The binder covered a largely helical patch on a MarR family DNA-binding transcriptional regulator from Micrococcales, where nonpolar side chains lay among acidic ones, bordered by loops. The 66-residue minibinder met this surface mainly through its second and third helices. All structures and binding effects were predicted from modelled interfaces, not measured.

Target sequence: MADARGERLLQAVARLHRWATRHAELEVSPAQARLLALMGEVGPARVGDLAEADHCSQPTMTAQVQRLEARGWAEREPDPTDGRASLVRLTPAGSTVLRRARKARAAVVSPLLADLTPHEQQVIDEAVTILTRLVERDAKA

Starting binder, the first parent sequence: SDIDRANQRALREKQAIGRHIIRTGDGSRLSRVYQLFRRLSRSPKRRAEARRIWVEAARAFLAANF

Predicted complex (target, then binder):
Amino acid sequence: MADARGERLLQAVARLHRWATRHAELEVSPAQARLLALMGEVGPARVGDLAEADHCSQPTMTAQVQRLEARGWAEREPDPTDGRASLVRLTPAGSTVLRRARKARAAVVSPLLADLTPHEQQVIDEAVTILTRLVERDAKA
Amino acid sequence: SDIDRANQRALREKQAIGRHIIRTGDGSRLSRVYQLFRRLSRSPKRRAEARRIWVEAARAFLAANF
Repeated sequence: MADARGERLLQAVARLHRWATRHAELEVSPAQARLLALMGEVGPARVGDLAEADHCSQPTMTAQVQRLEARGWAEREPDPTDGRASLVRLTPAGSTVLRRARKARAAVVSPLLADLTPHEQQVIDEAVTILTRLVERDAKA
Repeated sequence: SDIDRANQRALREKQAIGRHIIRTGDGSRLSRVYQLFRRLSRSPKRRAEARRIWVEAARAFLAANF
């Protein structure tokens, strides 16, 4: 029989995360939020590599990047390893939009946490510390 | 050969980073995996494997974070 505590924990975490995502006030579409997050973590990258990572066609990814470029959130630069190719990257404005999108989920959760009793807030803080430790013990590579 | 052994060790190190991202959804090393993929061996076989690792890691990051 599966570990009931583990299943309940994963379900609660997933439900909270999904709830926060649905209620976050984002300046961007879900697809744009995904692309901004990917570009923010990868750094300068070829469009084809971004397309493959996001399970979409290169024409679809090209169109999404062009929308970010039109907003001033992304820009192209020559690929130093292949002069016929270009890399796309976030601009400072794109990085700012990404930071706001990342904070939006926390912003909908924080008021809920603030309404907890001081004891419950402490339990949550301890749980976060423990959960972080559990994941990080597998991070050594 | 010594060159083959060195390339294989570099690939195993990149595989370990990729597995960490896959296990945790933590994207903080994703740039490193991508840059290593791009700098890897001219061998088509080793480059294809490195690309696979990059793609798997990037997809795991996206799946964990939406």

The first variant combined A16I, G27D, A58I and R59K. Binder Arg59 had hydrogen-bonded to target His55 and the Glu52 backbone. Gly27 had grazed target Glu41, Ala58 had grazed target Leu38 and Ala53, and Ala16 had no lasting contact. According to the prediction, this variant bound far worse than the parent sequence. It could not be placed reliably on the target. Lysine may have missed arginine's hydrogen bonds, or isoleucine may have crowded the interface.

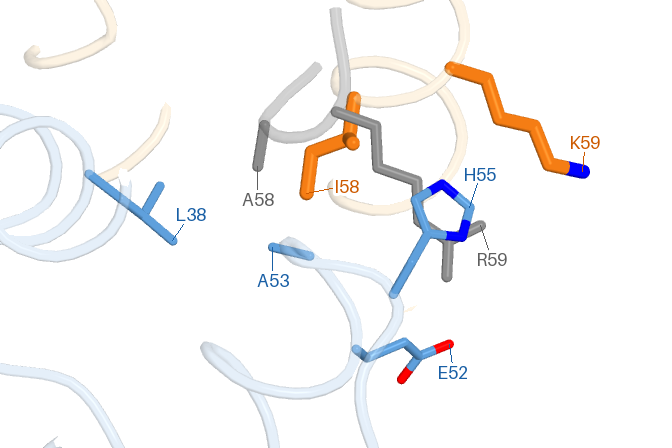
R59K and A58I overlaid on the parent complex near target Leu38, Glu52, Ala53 and His55, with old side chains gray, new ones orange and target residues blue. Dashes in these pictures mark polar contacts in a single prediction; the text goes by what most predictions agree on, which may be fewer bonds.

T24F, L30K, W54R and F66H came next. Binder Leu30 had rested against target Glu41 and Val42, and Trp54 against Val42 and Asp49. Thr24 had brushed target Val135, and Phe66 target His17 and Arg34. Incorporating these substitutions was predicted to reduce affinity sharply. No dependable binding mode emerged, possibly because charged side chains made poor partners for the target's nonpolar Val42.

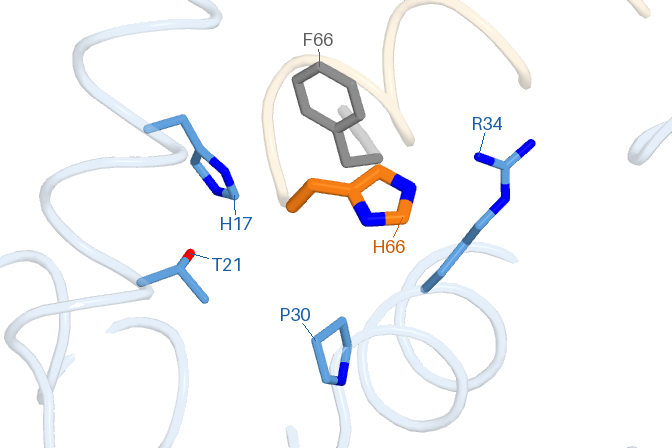
F66H with target His17, Thr21, Pro30 and Arg34.

F61R replaced a ring on the binder's third helix that had lain against target Ala37 and Glu41. The variant was flagged as probably much looser than the parent sequence, and its position on the target was uncertain. Although arginine could in principle pair with the glutamate, this site seemed to need a nonpolar face more than an opposite charge.

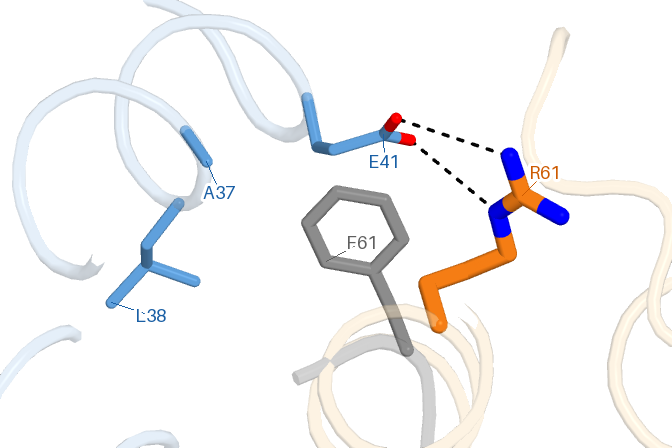
F61R with target Ala37, Leu38 and Glu41.

Another variant carried G27N, S28K, S31V and R38N. The binder's loop residues Gly27 and Ser28 had skimmed target Glu41, while Ser31 had hydrogen-bonded to the target backbone at Glu41 and Val42. Arg38 had formed a salt bridge with target Asp79 and a hydrogen bond with Thr81. Owing to these substitutions, the modelled complex weakened greatly and had no trustworthy arrangement. Short, neutral asparagine could not keep the salt bridge, which was one plausible cause.

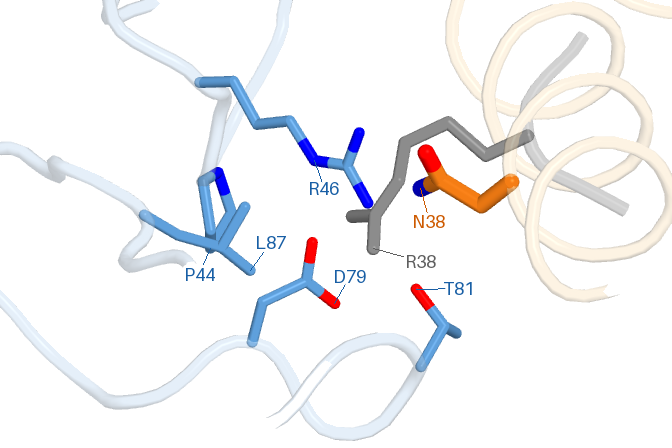
R38N overlaid on the parent complex near target Pro44, Arg46, Asp79, Thr81 and Leu87.

F66V shortened the binder's last side chain, which had only lightly touched target His17 and Arg34. Predicted binding after F66V was much weaker, with no reliable placement. Those faint contacts did not explain so large an effect.

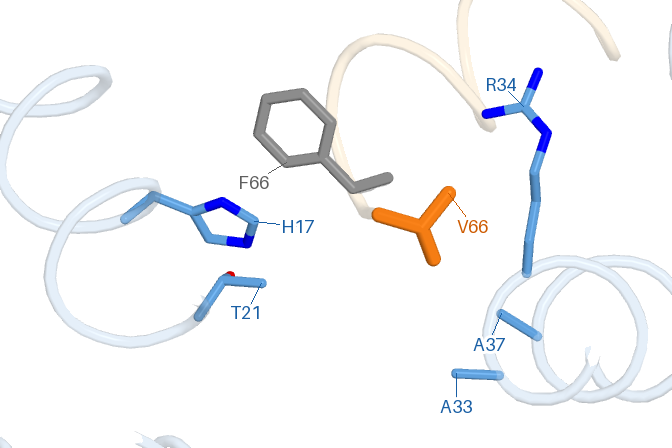
F66V with target His17, Thr21, Ala33, Arg34 and Ala37.

H20M, Y34N, V55N and F66Q were tried together. Binder Tyr34 had lain across target Val42, Ala45 and Asp49, hydrogen-bonding to Asp49 and the Arg46 backbone. Val55 had touched target Glu52, His20 had grazed target Asp138 and Ala139, and Phe66 had its light contacts. With this set, predicted binding came out far weaker than for the parent sequence. No clear interface remained. Asparagine probably lacked tyrosine's reach and surface, though replacing Phe66 had already been costly alone.

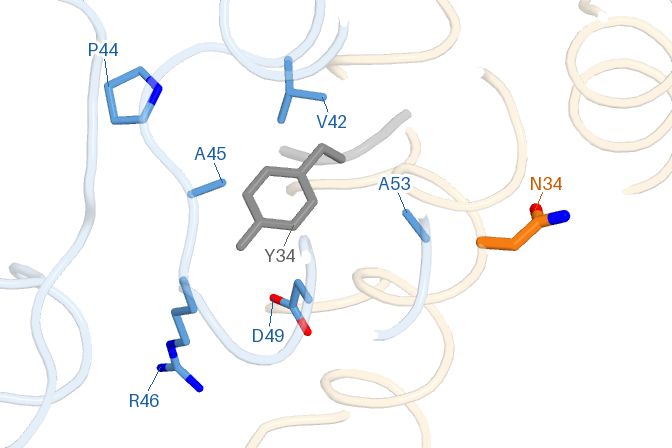
Y34N overlaid on the parent complex near target Val42, Ala45, Arg46 and Asp49.

R51E reversed a charge on the binder's third helix, where Arg51 had formed salt bridges with target Asp49 and Glu52. According to the prediction, the variant bound far worse than the parent sequence. It found no convincing fit, most likely because glutamate turned attraction to this acidic patch into repulsion.

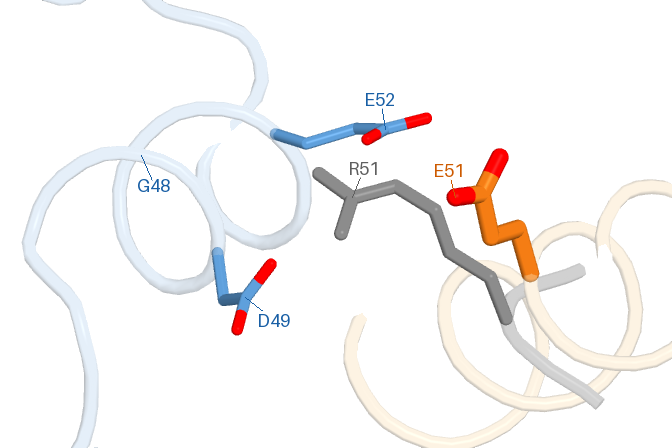
R51E overlaid on the parent complex near target Gly48, Asp49 and Glu52.

W54F put a smaller aromatic ring where binder Trp54 had met target Val42 and Asp49. Incorporating W54F was expected to reduce affinity greatly, and the bound arrangement became uncertain. In this parent sequence, the interface may have depended on the broader indole ring.

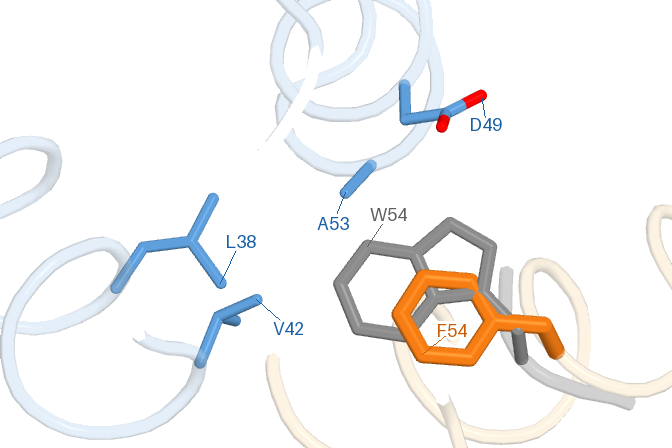
W54F overlaid on the parent complex near target Leu38, Val42, Asp49 and Ala53.

D2P and I3E in the binder's first helix were joined by R39F in the second and A48D in the third. None of the old residues had touched the target consistently. The variant was flagged as probably tighter in the prediction and became the parent sequence. Phe39 now leaned on target Thr81. Binder Trp54 and Arg59 gained hydrogen bonds to the target backbone at Asp49 and Ala53 respectively, and Arg51 settled against target Glu52, while Ser31 lost its backbone bond to target Glu41. The new ring may have helped, but no substitution was tested alone.

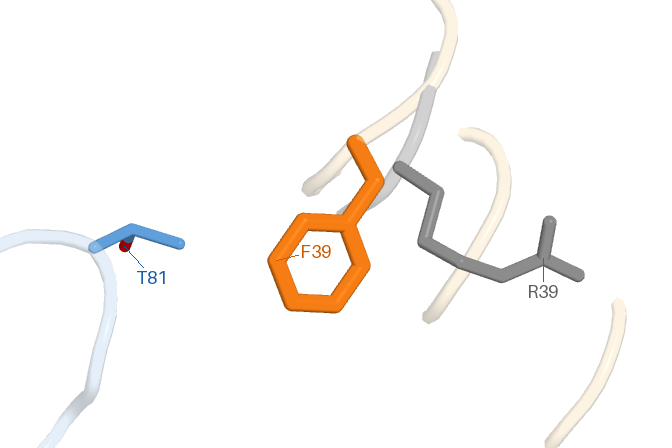
R39F with target Thr81.

On this parent sequence came R29Q, F39R, W54F and F61W. Binder Arg29 had hydrogen-bonded to the backbone of target Ala141, and Phe39 had touched target Thr81. Trp54 had covered target Val42, Asp49 and Ala53, and Phe61 target Ala37, Leu38 and Glu41. Owing to these substitutions, the predicted complex weakened severely and could not be modelled with confidence. Altering three aromatic residues at once probably spoiled the fit, although their shares could not be separated.

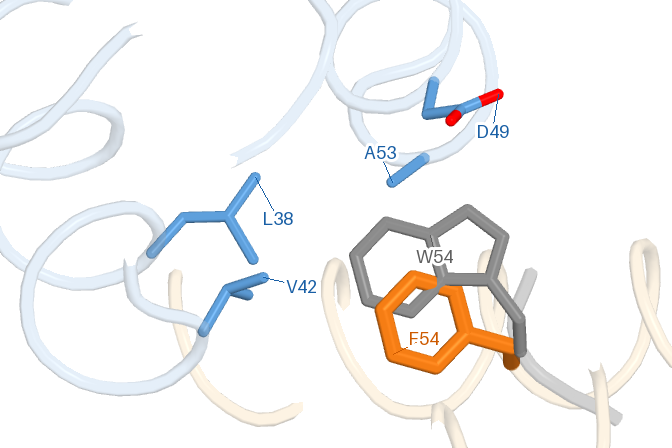
W54F overlaid on the parent complex near target Leu38, Val42, Asp49 and Ala53.

R46Y changed the binder's own Arg46, a third-helix residue without persistent target contact. Computed binding after R46Y was stronger, and the substitution was carried forward. Tyr46 also stayed clear of the target. Binder Ser31 regained its backbone bond to target Glu41, while Arg59 lost its bond to the backbone of target Ala53. These contacts did not explain the gain, which may have been indirect.

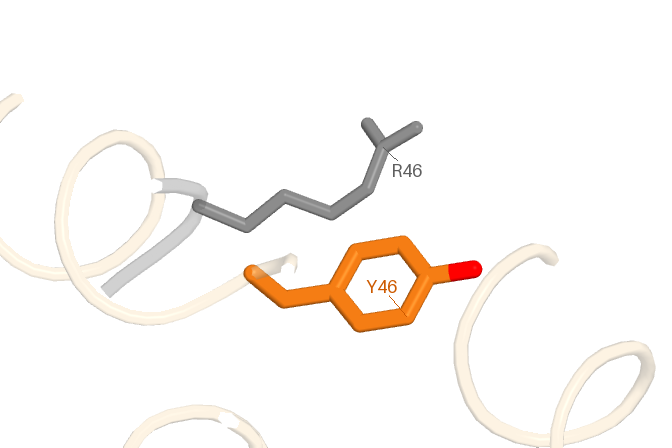
R46Y, with no target residue close enough to draw.

The next variant combined R19S, S31R, P44S and W54F. Binder Arg19 and Pro44 had no regular target partners. Ser31 had touched target Val42 and bonded backbone to backbone with Glu41, while Trp54 had covered target Val42, Asp49 and Ala53 and bonded to the Asp49 backbone. With these substitutions, predicted binding came out about equal to that of the parent sequence, which was retained. Arg31 preserved serine's contacts, as a backbone bond needs no particular side chain. Phe54 kept tryptophan's neighbours but lost the hydrogen bond. The cost of W54F thus seemed to depend on the surrounding sequence.

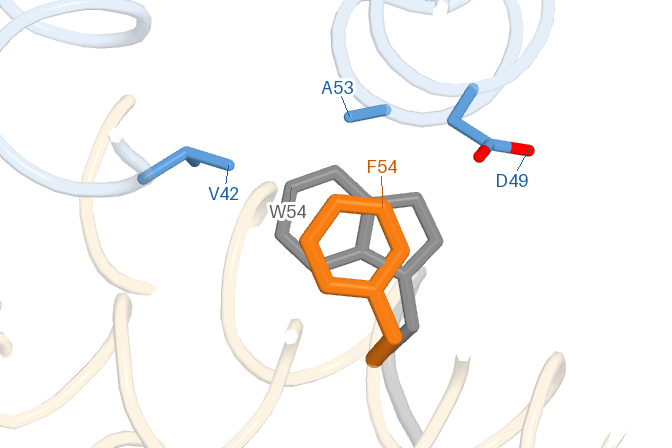
W54F near target Val42, Asp49 and Ala53, with the parent binder overlaid on the variant complex.

R9A removed a charge from the binder's first helix, where Arg9 had made no lasting target contact. According to the prediction, the variant bound about as well as the parent sequence, and it was not kept. Ala9 made no steady contact either, suggesting that this position mattered little to the interface.

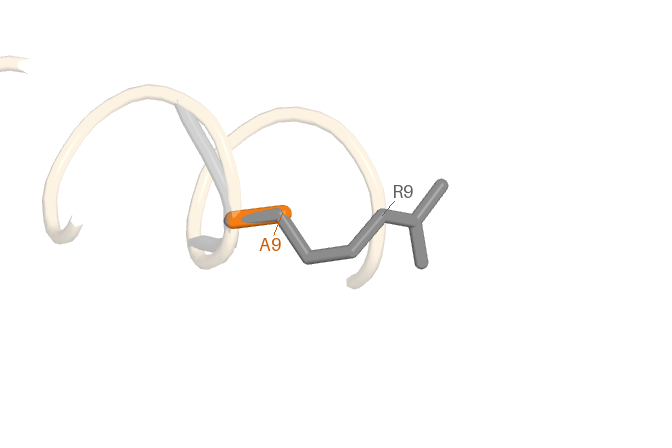
R9A, with the parent binder overlaid on the variant complex and no target residue close enough to draw.

R38K exchanged one positive side chain for another. Binder Arg38 had paired with target Asp79 and hydrogen-bonded to Thr81, close to the like charge of target Arg46. Incorporating R38K was predicted to leave affinity essentially unaltered, so the parent sequence stood. Lys38 kept the salt bridge and the nearby like charge but lost the hydrogen bond, implying that charge mattered more than that bond.

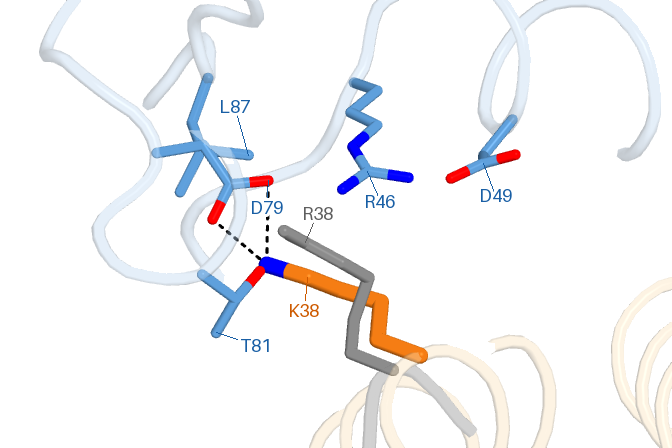
R38K with target Arg46, Asp49, Asp79, Thr81 and Leu87.

L30K, F37P, R51M and A58G were made together. Binder Leu30 had contacted target Glu41 and Val42, while Phe37, Arg51 and Ala58 had rested on target Asp49, Glu52 and Ala53 respectively. The prediction flagged this variant as probably far looser than the parent sequence, with no credible bound arrangement. Proline and glycine tend to destabilize helices, so both binding helices may have suffered, besides any loss of direct contact.

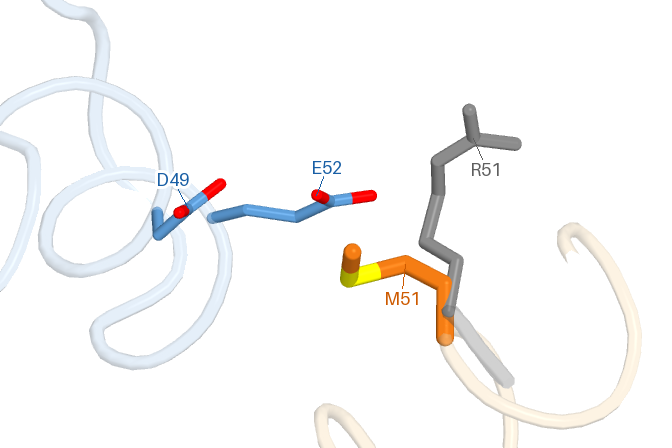
R51M overlaid on the parent complex near target Asp49 and Glu52.

A58L enlarged binder Ala58, which had sat against target Ala53. Owing to A58L, the modelled complex weakened greatly. Leu58 reached target Leu38 as well as Ala53, but binder Trp54, Phe61 and Phe66 lost contact with target Ala53, Ala37 and Ala33 respectively. The larger side chain probably acted as a wedge under the third helix.

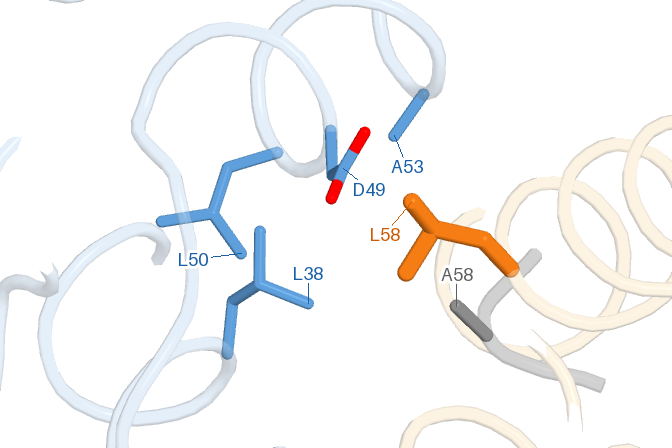
A58L with target Leu38, Asp49, Leu50 and Ala53.

The best design carried D2P, I3E, R39F, R46Y and A48D, and was predicted to bind far better than the starting binder.

Final sequence: SPEDRANQRALREKQAIGRHIIRTGDGSRLSRVYQLFRFLSRSPKYRDEARRIWVEAARAFLAANF

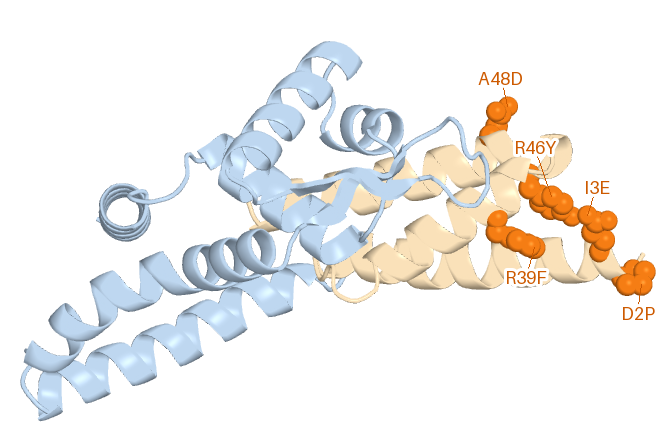
The final complex, with the target pale blue, the binder pale orange and side chains that differ from the start as orange spheres.

Overall, the predictions favored nonpolar and aromatic binder side chains over the target's helical patch: Leu30, Tyr34 and Trp54 around target Val42, and Phe61, Leu62 and Phe66 along target Ala33 to Glu41. Phenylalanine at binder position 54 was tolerated in only one combination. Position 58 favored alanine, apparently small enough to let its neighbours reach the surface.

The favored polar contacts came from the binder's Ser31 backbone, the hydrogen bonds of Tyr34 and Arg59, arginine or lysine at position 38 facing target Asp79, and Arg51 beside target Glu52. The predictions disfavored an acid at binder position 51, arginine at 61, valine at 66, added bulk at 58 and, less certainly, helix breakers within the binding helices. The predicted gains came from leaving this core intact and changing positions that had not steadily touched the target.